# Reading an antibody interface on a DUF1127 protein

A glutamate sits one place from the end of the target, in a short tail beyond a helix. That target is a DUF1127 domain-containing protein from Rhodobacterales, and the binder is an antibody Fv.

Target: MAIASNITTTNAGAFDRIQAAFRALSERVAQYKVYRATINELQELSNRELADLGISRSMIKRLAYEAAYEH

Starting design: VH: EVHLVESGGALVKPGGSLKLSCAASGFSFRVFRMSWVRQTPDKRLEWVATISPYGKKKYYPDSVKGQFTISRDNAKNTLYLQMSSLKSEDTAMYYCSITYFYGPLYWGQGTSVTVSS VL: DVLMTQTPLSLPVSLGDQASISCKSSQSLVDSDGDTTLEWYLQKPGQSPKLLVYKVSNRFSGVPDRFSGSGSGTDFTLKISRVEAEDLGTYYCFQGTRSTSAFGGGTKLEIK

Predicted structure:
């Protein structure tokens, strides 16, 4: 009983660390997908459409980074 | 061209609830932070909420935290503000706006909210 | 939250005068990237506010060069070199970070 409880607790602790790592990786992948999708959408805009929004093409990567990695 | 239209403003009694909407068109709505700003009768401007492009982050000043909830539906190009426990000091014209890195760039015409007995 | 204090609250002028509006923040507006997140807006009667100046001194597209912003840290100024009738209205300073924003109390520019 005590040995099985200790083994279960140890496995639960290791499992929790593995789940945290998966969660962190999944979040980074989701952020990168948002980053790429935002870049692709903004790159499809004309220079006039970008200017109407007050942005230039040189700002696209920065805007996409800020959107994707919402600190 | 950028177009923002606020709606849902009404006269409500203290303690009441109200949901504002902002219909957006003419730009890539989903890539921008959006904000709500209100102008009180004495002409003061107050920021009340900001939402990140995909809704993962929401920000409020202390004055409305826990009282207001900002949300967005990127499929419908619509921004929302859910207001609860309304007080007389919440009486204002409410604007939605596009926010770049720091401040509101484009503003709608506003929708009027009056909280009175 | 950051407090933004504008002075004066009302600024009567004659056309052609220079106007100067002060904005002071309760803490430094310099962010971790070294950018200063200070903006100026003009609200003309019956209209929504319009962006004039961003990052202290950069004029937004279409803003006449008679508008100039300056300052650093906690002290900022908007100057209008020659006031025209179309410049009348209420001026607001503004600061914003990713997580917080605040407006100044406003300065009404009006004809004497």
């Amino acid at each position: 009983m005590a040995i099985a409880s200790n083994i279960t607790t140890t496995n639960a602790g290791a499992f929790d660390r593995i789940q945290a790592a998966f969660r962190a990786l999944s979040e980074r992948v989701a952020q990168y997908k948002v980053y790429r999708a935002t870049i692709n959408e903004l790159q499809e805009l004309s220079n006039r459409e970008l200017a109407d929004l007050g942005i230039s093409r040189s700002m696209i990567k920065r805007l996409a980074y800020e959107a994707a990695y919402e600190h | 061209e950028v177009h923002l239209v606020e709606s849902g403003g009404a006269l409500v009694k203290p303690g009441g609830s109200l949901k504002l909407s902002c219909a957006a068109s003419g730009f890539s709505f989903r890539v921008f932070r959006m904000s709500w700003v209100r102008q009180t009768p004495d002409k003061r401007l107050e920021w009340v909420a900001t939402i990140s492009p995909y809704g993962k982050k929401k920000y409020y000043p202390d004055s409305v935290k826990g009282q207001f909830t900002i949300s967005r539906d990127n499929a419908k190009n619509t921004l929302y503000l859910q207001m609860s426990s309304l007080k007389s000091e919440d009486t204002a014209m409410y604007y939605c706006s596009i926010t770049y890195f720091y401040g509101p760039l484009y503003w709608g015409q506003g929708t009027s909210v009056t909280v009175s007995s | 939250d950051v407090l933004m204090t504008q002075t004066p609250l009302s600024l009567p002028v004659s056309l052609g005068d220079q106007a100067s509006i002060s904005c002071k923040s309760s803490q430094s507006l310099v962010d971790s990237d070294g950018d200063t997140t200070l903006e100026w807006y003009l609200q003309k009667p019956g209209q929504s506010p319009k962006l004039l100046v961003y990052k202290v001194s950069n004029r937004f597209s279409g803003v006449p060069d008679r508008f100039s912003g300056s300052g650093s840290g906690t002290d900022f100024t908007l100057k209008i070199s020659r006031v025209e009738a179309e410049d009348l209205g209420t001026y607001y300073c503004f600061q914003g970070t990713r997580s917080t924003s605040a407006f100044g109390g406003g300065t009404k520019l009006e004809i004497k």

All structures and binding effects here come from prediction, not from laboratory tests. Binder residues are marked VH or VL and numbered sequentially along each chain; unmarked residues belong to the target. Each variant is built on, and compared with, the best so far, called the working design.

## CDR-H1, CDR-H3 and CDR-L2

Problem: The starting design has no reliable pose, so its contacts are unknown. Does VH p.Ser28Phe + VH p.Tyr106His + VL p.Phe60Ile improve predicted affinity?

Solution: No, predicted affinity is steady. Reshuffling ring-bearing side chains across these loops leaves the pose unresolved, and the starting design stays.

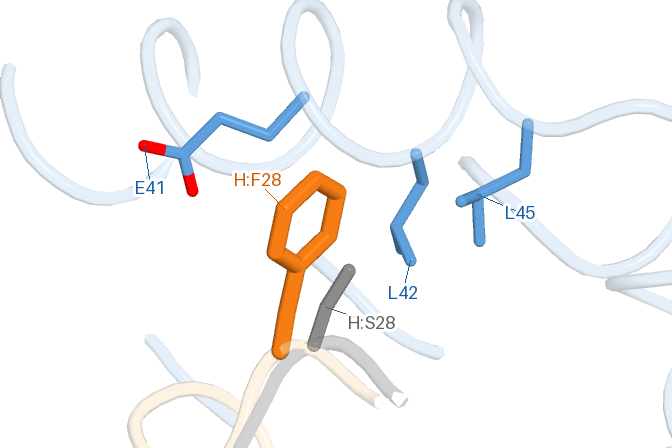
VH p.Ser28Phe near Glu41, Leu42 and Leu45, with the old side chain gray, the new one orange and target residues blue. Each close-up shows one of several predicted models, with close polar atoms joined by dashes; some don't hold up in repeat predictions, and the text doesn't count them.

Problem: Again with no known contacts to lose, is VH p.Ser28Thr + VH p.Tyr100Phe a tighter or looser binder in the model?

Solution: Neither; predicted affinity is about the same. Adding a methyl and removing a hydroxyl are modest changes, and no dependable pose emerges.

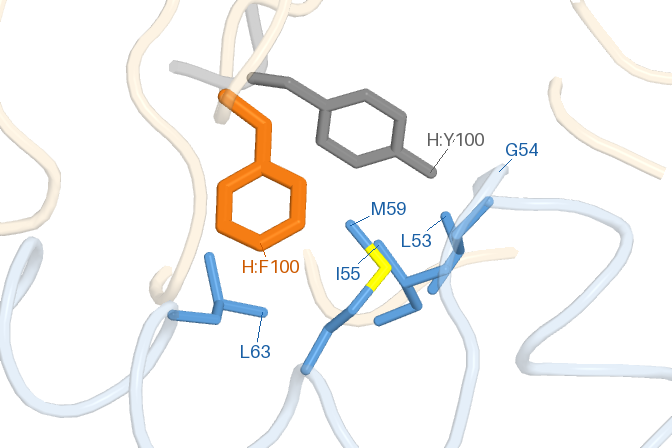
VH p.Tyr100Phe near Leu53, Gly54, Ile55, Met59 and Leu63.

Problem: You need a binder predicted to at least match the still unplaced working design. Does VH p.Tyr100Leu + VH p.Tyr102Asn + VL p.Ser61Arg clear that bar?

Solution: Yes, it is predicted to surpass it, and becomes the working design. A pose appears in which VL Arg61 forms a salt bridge with Asp52, lies against Ala51 and hydrogen-bonds to its backbone. VH Leu100 grazes Leu53, Gly54, Ile55 and Leu63, while VH Asn102 has no stable contact. Charge pairing and a slimmer CDR-H3 may both help, but their shares cannot be separated.

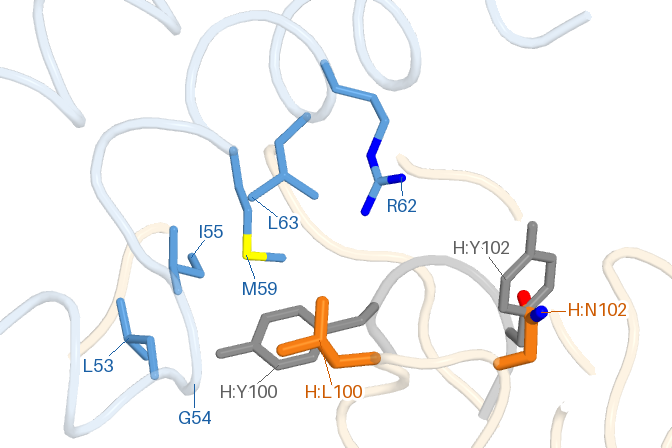
VH p.Tyr100Leu + VH p.Tyr102Asn near Leu53, Gly54, Ile55, Met59, Arg62 and Leu63.

Problem: VH Phe101 brushes Gly54 and Met59, and VL Arg61 engages Ala51 and Asp52. Does VH p.Phe101Leu + VL p.Arg61Lys raise predicted affinity?

Solution: No, it holds steady in the model, and neither replacement is kept. VL Lys61 retains the Asp52 salt bridge but loses Ala51, and VH Leu101 just reaches Met59. Positive charge may matter more here than arginine's extra contacts.

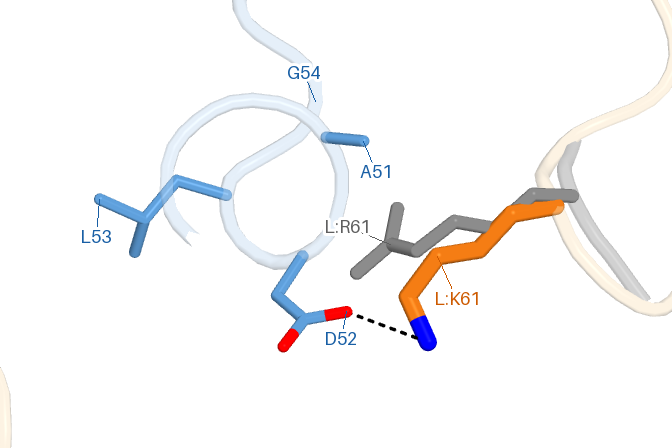
VL p.Arg61Lys near Ala51, Asp52, Leu53 and Gly54.

## CDR-H2 and the neighboring loops

Problem: VH Val31 rests on Thr38, and VH Tyr54 on Val34, with its backbone hydrogen-bonded to Glu70. VL Arg61 pairs with Asp52, and VL Arg98 skims Glu66 and His71. Is VH p.Val31Phe + VH p.Tyr54Lys + VL p.Arg61Leu + VL p.Arg98Gln predicted to bind more tightly or more loosely?

Solution: More loosely, by prediction, and the pose becomes uncertain. Leucine cannot pair with Asp52, and phenylalanine may crowd Thr38, but no single cause is isolated.

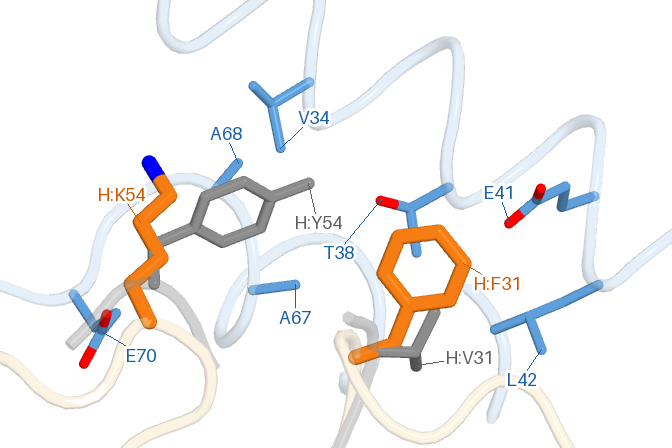
VH p.Val31Phe + VH p.Tyr54Lys near Val34, Thr38, Glu41, Leu42, Ala67, Ala68 and Glu70.

Problem: VH Tyr54 meets Val34 and Glu70, while VH Phe101 lightly touches Gly54 and Met59. Is VH p.Tyr54Arg + VH p.Phe101Ser predicted to be at least as good as the working design?

Solution: Yes, it is predicted to be better, and both replacements carry forward. VH Arg54 keeps the backbone bond to Glu70, lies along Ala68 and Glu70, hydrogen-bonds to the Ala68 backbone and forms a salt bridge with Glu27. VH Ser101 makes no lasting contact. A long cationic side chain plausibly suits these acidic surroundings, though the serine could contribute indirectly.

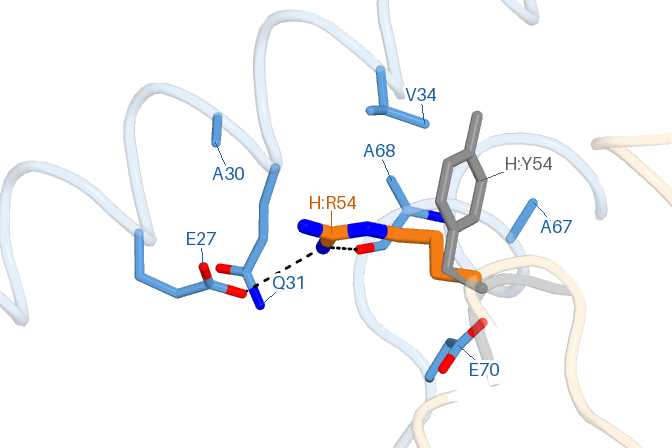
VH p.Tyr54Arg near Glu27, Val34, Ala67, Ala68 and Glu70.

Problem: VH Ser28 touches and hydrogen-bonds to Glu41; VH Ser101 has no regular partner. Does VH p.Ser28Thr + VH p.Ser101Tyr improve predicted affinity?

Solution: No, predicted affinity drops sharply, and no reliable pose remains. Both side chains grow and may not fit this arrangement of the loops, but there are no contacts to confirm that.

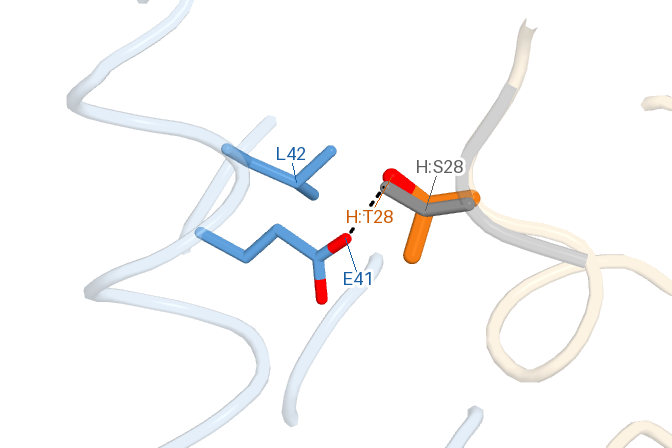
VH p.Ser28Thr near Glu41 and Leu42.

Problem: VH Arg54 links Glu27, Ala68 and Glu70, and VH Leu100 sits against Gly54. Is VH p.Arg54Met + VH p.Leu100Arg tighter or looser in the model?

Solution: Neither; predicted affinity matches the working design, which stays. VH Met54 leans on Val34 and Glu70 and preserves the backbone bond, while VH Arg100 hydrogen-bonds to the Gly54 backbone. Packing of VH Ser28 on Glu41 and VH Pro53 on Glu70 is lost. The Glu27 salt bridge therefore looks dispensable, or the new contacts offset its loss.

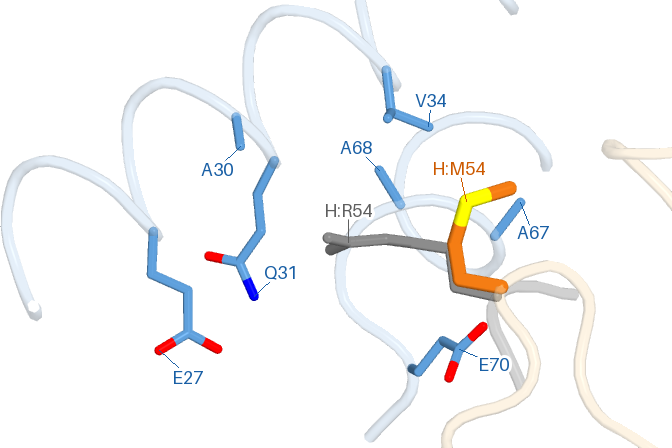
VH p.Arg54Met near Glu27, Val34, Ala67, Ala68 and Glu70.

Problem: VH Ser52 hydrogen-bonds to Glu70, VH Pro53 contacts Ala67 and Glu70, VH Leu100 meets Gly54, and VL Arg61 engages Ala51 and Asp52. Does VH p.Ser52Tyr + VH p.Pro53Val + VH p.Leu100Trp + VL p.Arg61Lys at least equal the working design's predicted affinity?

Solution: No, the prediction falls short. VH Trp100 reaches Met59 and Leu63, VH Val53 keeps proline's partners, and VL Lys61 retains Asp52. However, VH Tyr52 touches Glu70 without a hydrogen bond, and VH Lys56 loses its packing and backbone bond there. The bulky tyrosine may loosen CDR-H2's hold on the tail.

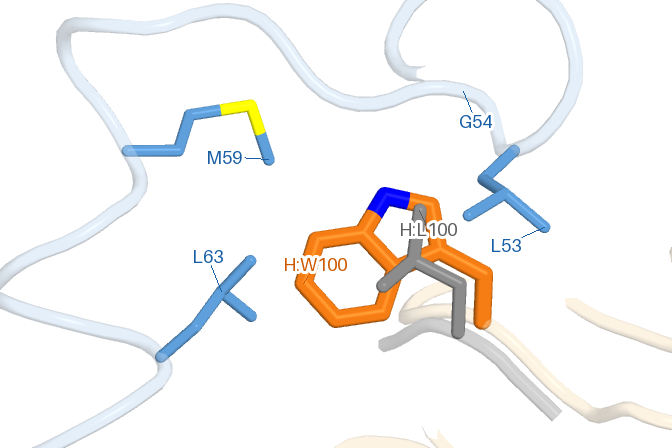
VH p.Leu100Trp near Leu53, Gly54, Met59 and Leu63.

## The heavy-chain face, from Thr38 to the tail

Problem: VH Val31 contacts Thr38, and VH Leu105 contacts Leu53. Does VH p.Val31Ile + VH p.Leu105Gln strengthen predicted binding?

Solution: No, predicted affinity stays level, and the working design stands. The longer VH Ile31 adds Leu42, while polar VH Gln105 lets go of Leu53. A hydrophobic gain and loss may cancel.

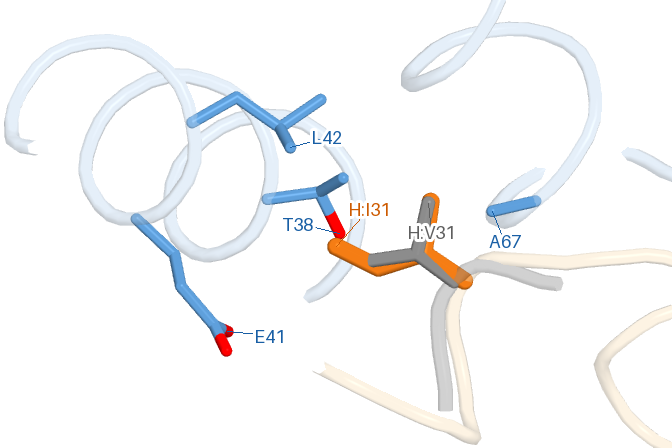
VH p.Val31Ile near Thr38, Glu41, Leu42 and Ala67.

Problem: VH Phe32 rests on Leu53 and Ile55, while VH Ser52, VH Pro53 and VH Arg54 all meet Glu70. Is VH p.Phe32Tyr + VH p.Ser52Asn + VH p.Pro53Leu + VH p.Arg54Thr predicted to be tighter or looser?

Solution: Much looser in the model, with no trustworthy pose. Rewriting consecutive CDR-H2 residues may disrupt the hold on Glu70, and the added hydroxyl may suit a hydrophobic patch poorly.

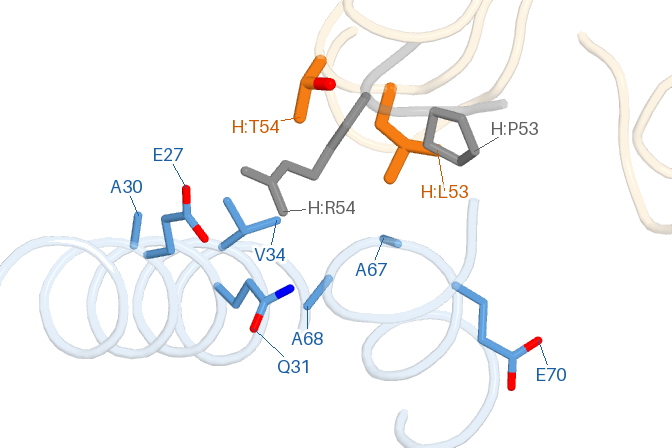
VH p.Arg54Thr + VH p.Pro53Leu near Glu27, Val34, Ala67, Ala68 and Glu70.

Problem: VH Ser52 hydrogen-bonds to Glu70, and VH Tyr106 lies on Asp52 and bonds to its backbone. Is VH p.Ser52Ile + VH p.Tyr106Lys predicted to be at least as good as the working design?

Solution: Yes, it matches it in the prediction, without displacing it. VH Ile52 touches Glu70 without the hydrogen bond, and VH Lys106 keeps the bond to the Asp52 backbone. VH Val2 gains Leu53, while packing slips at Glu41, Ile55 and Glu70. The serine's hydrogen bond thus seems not to be essential.

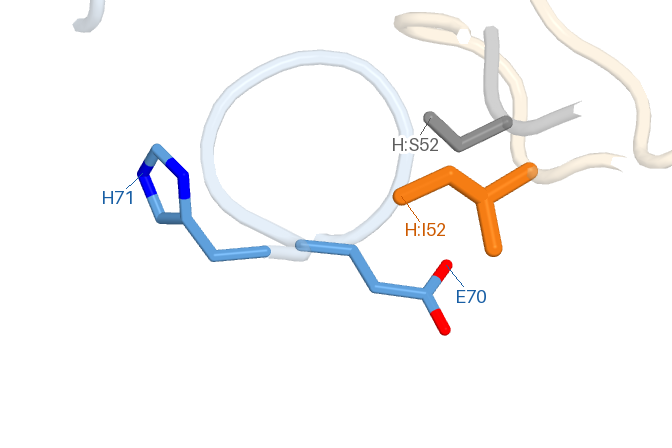
VH p.Ser52Ile near Glu70 and His71.

Problem: VH Arg30 hydrogen-bonds to Thr38 and pairs with Glu41. VH Arg54 and VH Lys56 both engage Glu27 and Glu70, and VL Phe60 grazes Ala51, Asp52 and Gly54. Does VH p.Arg30Met + VH p.Arg54Asn + VH p.Lys56Arg + VL p.Phe60Thr improve predicted affinity?

Solution: No, predicted affinity falls steeply, and the pose is no longer dependable. Two positive charges facing glutamates disappear together. Since VH Met54 was tolerated, the loss of VH Arg30 is a reasonable suspect, though it is never tested alone.

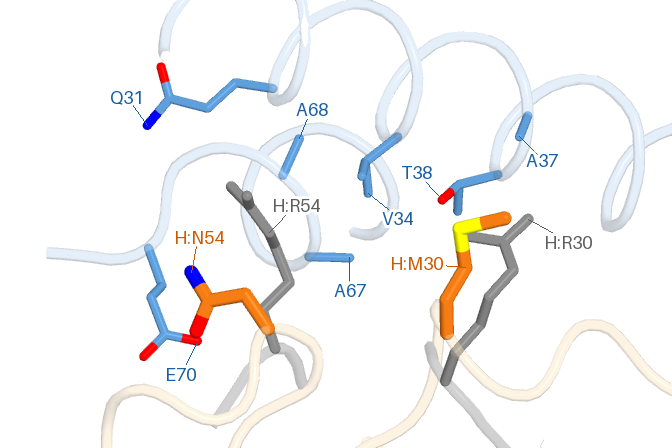
VH p.Arg54Asn + VH p.Arg30Met near Val34, Ala37, Thr38, Ala67, Ala68 and Glu70.

Problem: VH Phe27 brushes Leu53, VH Val31 meets Thr38, VH Ser52 bonds to Glu70, and VH Leu105 rests on Leu53. Is VH p.Phe27Ile + VH p.Val31Pro + VH p.Ser52Gly + VH p.Leu105Ile tighter or looser by prediction?

Solution: It is predicted to be looser. VH Ile27 packs against Leu45 and Leu53, VH Pro31 adds Leu42, and VH Ile105 keeps Leu53. Yet VH Gly52 hardly reaches Glu70, whose backbone-bond partner changes from VH Lys56 to VH Lys57, and packing at Glu41 and Gly54 is lost. Proline and glycine may disturb the loops' shapes enough to outweigh the added packing.

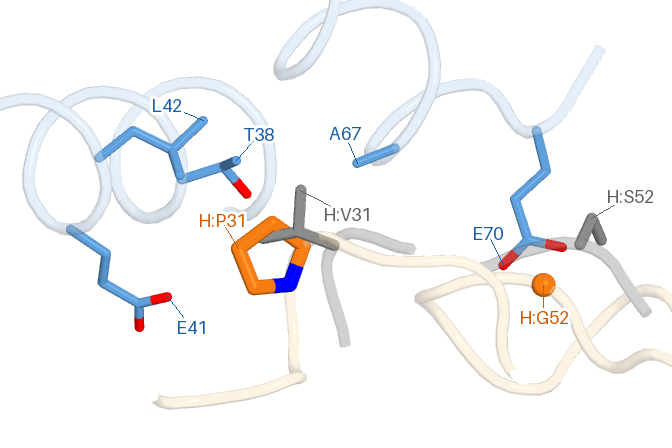
VH p.Val31Pro + VH p.Ser52Gly near Thr38, Glu41, Leu42, Ala67 and Glu70.

Problem: VH Ser28 bonds to Glu41, VH Pro53 contacts Ala67 and Glu70, and VH Ser101 and VH Pro104 lack steady partners. Does VH p.Ser28Thr + VH p.Pro53Val + VH p.Ser101Tyr + VH p.Pro104Arg meet or beat the working design's predicted affinity?

Solution: Yes, it is predicted to surpass it by far, and all four replacements are kept. The pose shifts. VH Tyr101 covers Gly54, Ile55, Met59 and Leu63 and forms a backbone-to-backbone hydrogen bond with Leu53. VH Thr28 keeps Glu41 and adds Leu42, VH Val53 meets Glu66 and Glu70, and VH Val31 moves from Thr38 to Leu63. VH Arg104 has no stable contact.

The same threonine and tyrosine fared badly as a pair, so the difference lies with one or both proline replacements. These may free the loops to seat the tyrosine.

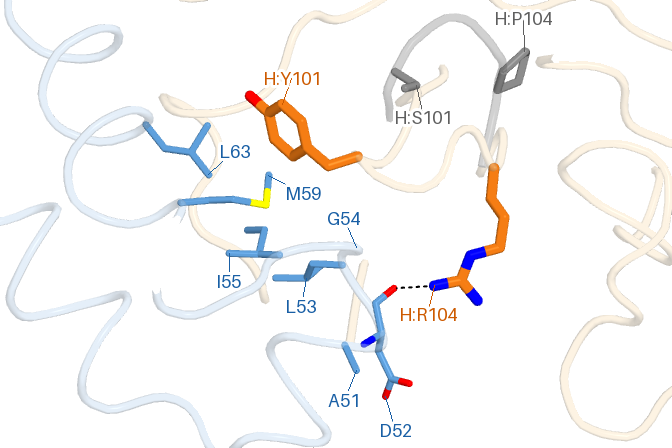
VH p.Ser101Tyr + VH p.Pro104Arg near Asp52, Leu53, Gly54, Ile55, Met59 and Leu63, with the old binder laid onto the new pose.

## The whole interface

That variant is the best overall. It is predicted to bind far better than the start, with moderate confidence in its interface.

Final design: VH: EVHLVESGGALVKPGGSLKLSCAASGFTFRVFRMSWVRQTPDKRLEWVATISVRGKKKYYPDSVKGQFTISRDNAKNTLYLQMSSLKSEDTAMYYCSITLYNGRLYWGQGTSVTVSS VL: DVLMTQTPLSLPVSLGDQASISCKSSQSLVDSDGDTTLEWYLQKPGQSPKLLVYKVSNRFRGVPDRFSGSGSGTDFTLKISRVEAEDLGTYYCFQGTRSTSAFGGGTKLEIK

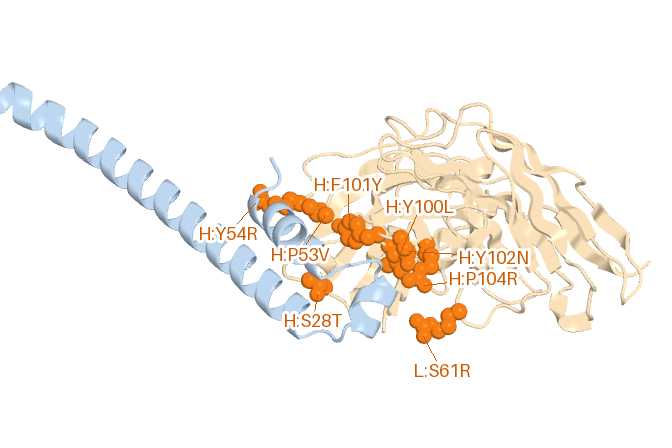
The final complex, with the target pale blue, the binder pale orange and side chains that differ from the start as orange spheres.

The predictions favor a binder that holds three areas. At Thr38, Glu41 and Leu42, they favor a small hydrogen-bonding side chain, VH Thr28, beside a positive one, VH Arg30.

Across the hydrophobic patch from Leu53 to Leu63, they favor the aromatic VH Tyr101, supported by nonpolar VH Val31, VH Phe32 and VH Leu100. That tyrosine succeeds only in the variant that also replaces VH Pro53 and VH Pro104.

Around Glu70, they favor small VH Ser52 and VH Val53 beside long VH Arg54 and VH Lys56, with a backbone hydrogen bond from VH position 54. A positive VL residue 61 pairs with Asp52 in earlier poses, though it is not among the main final contacts.

The predictions disfavor variants that strip several positive charges at once, put tyrosine or glycine at VH position 52, or add bulk to loops that may lack room for it. Each warning comes from combined replacements, so it applies most firmly to those combinations.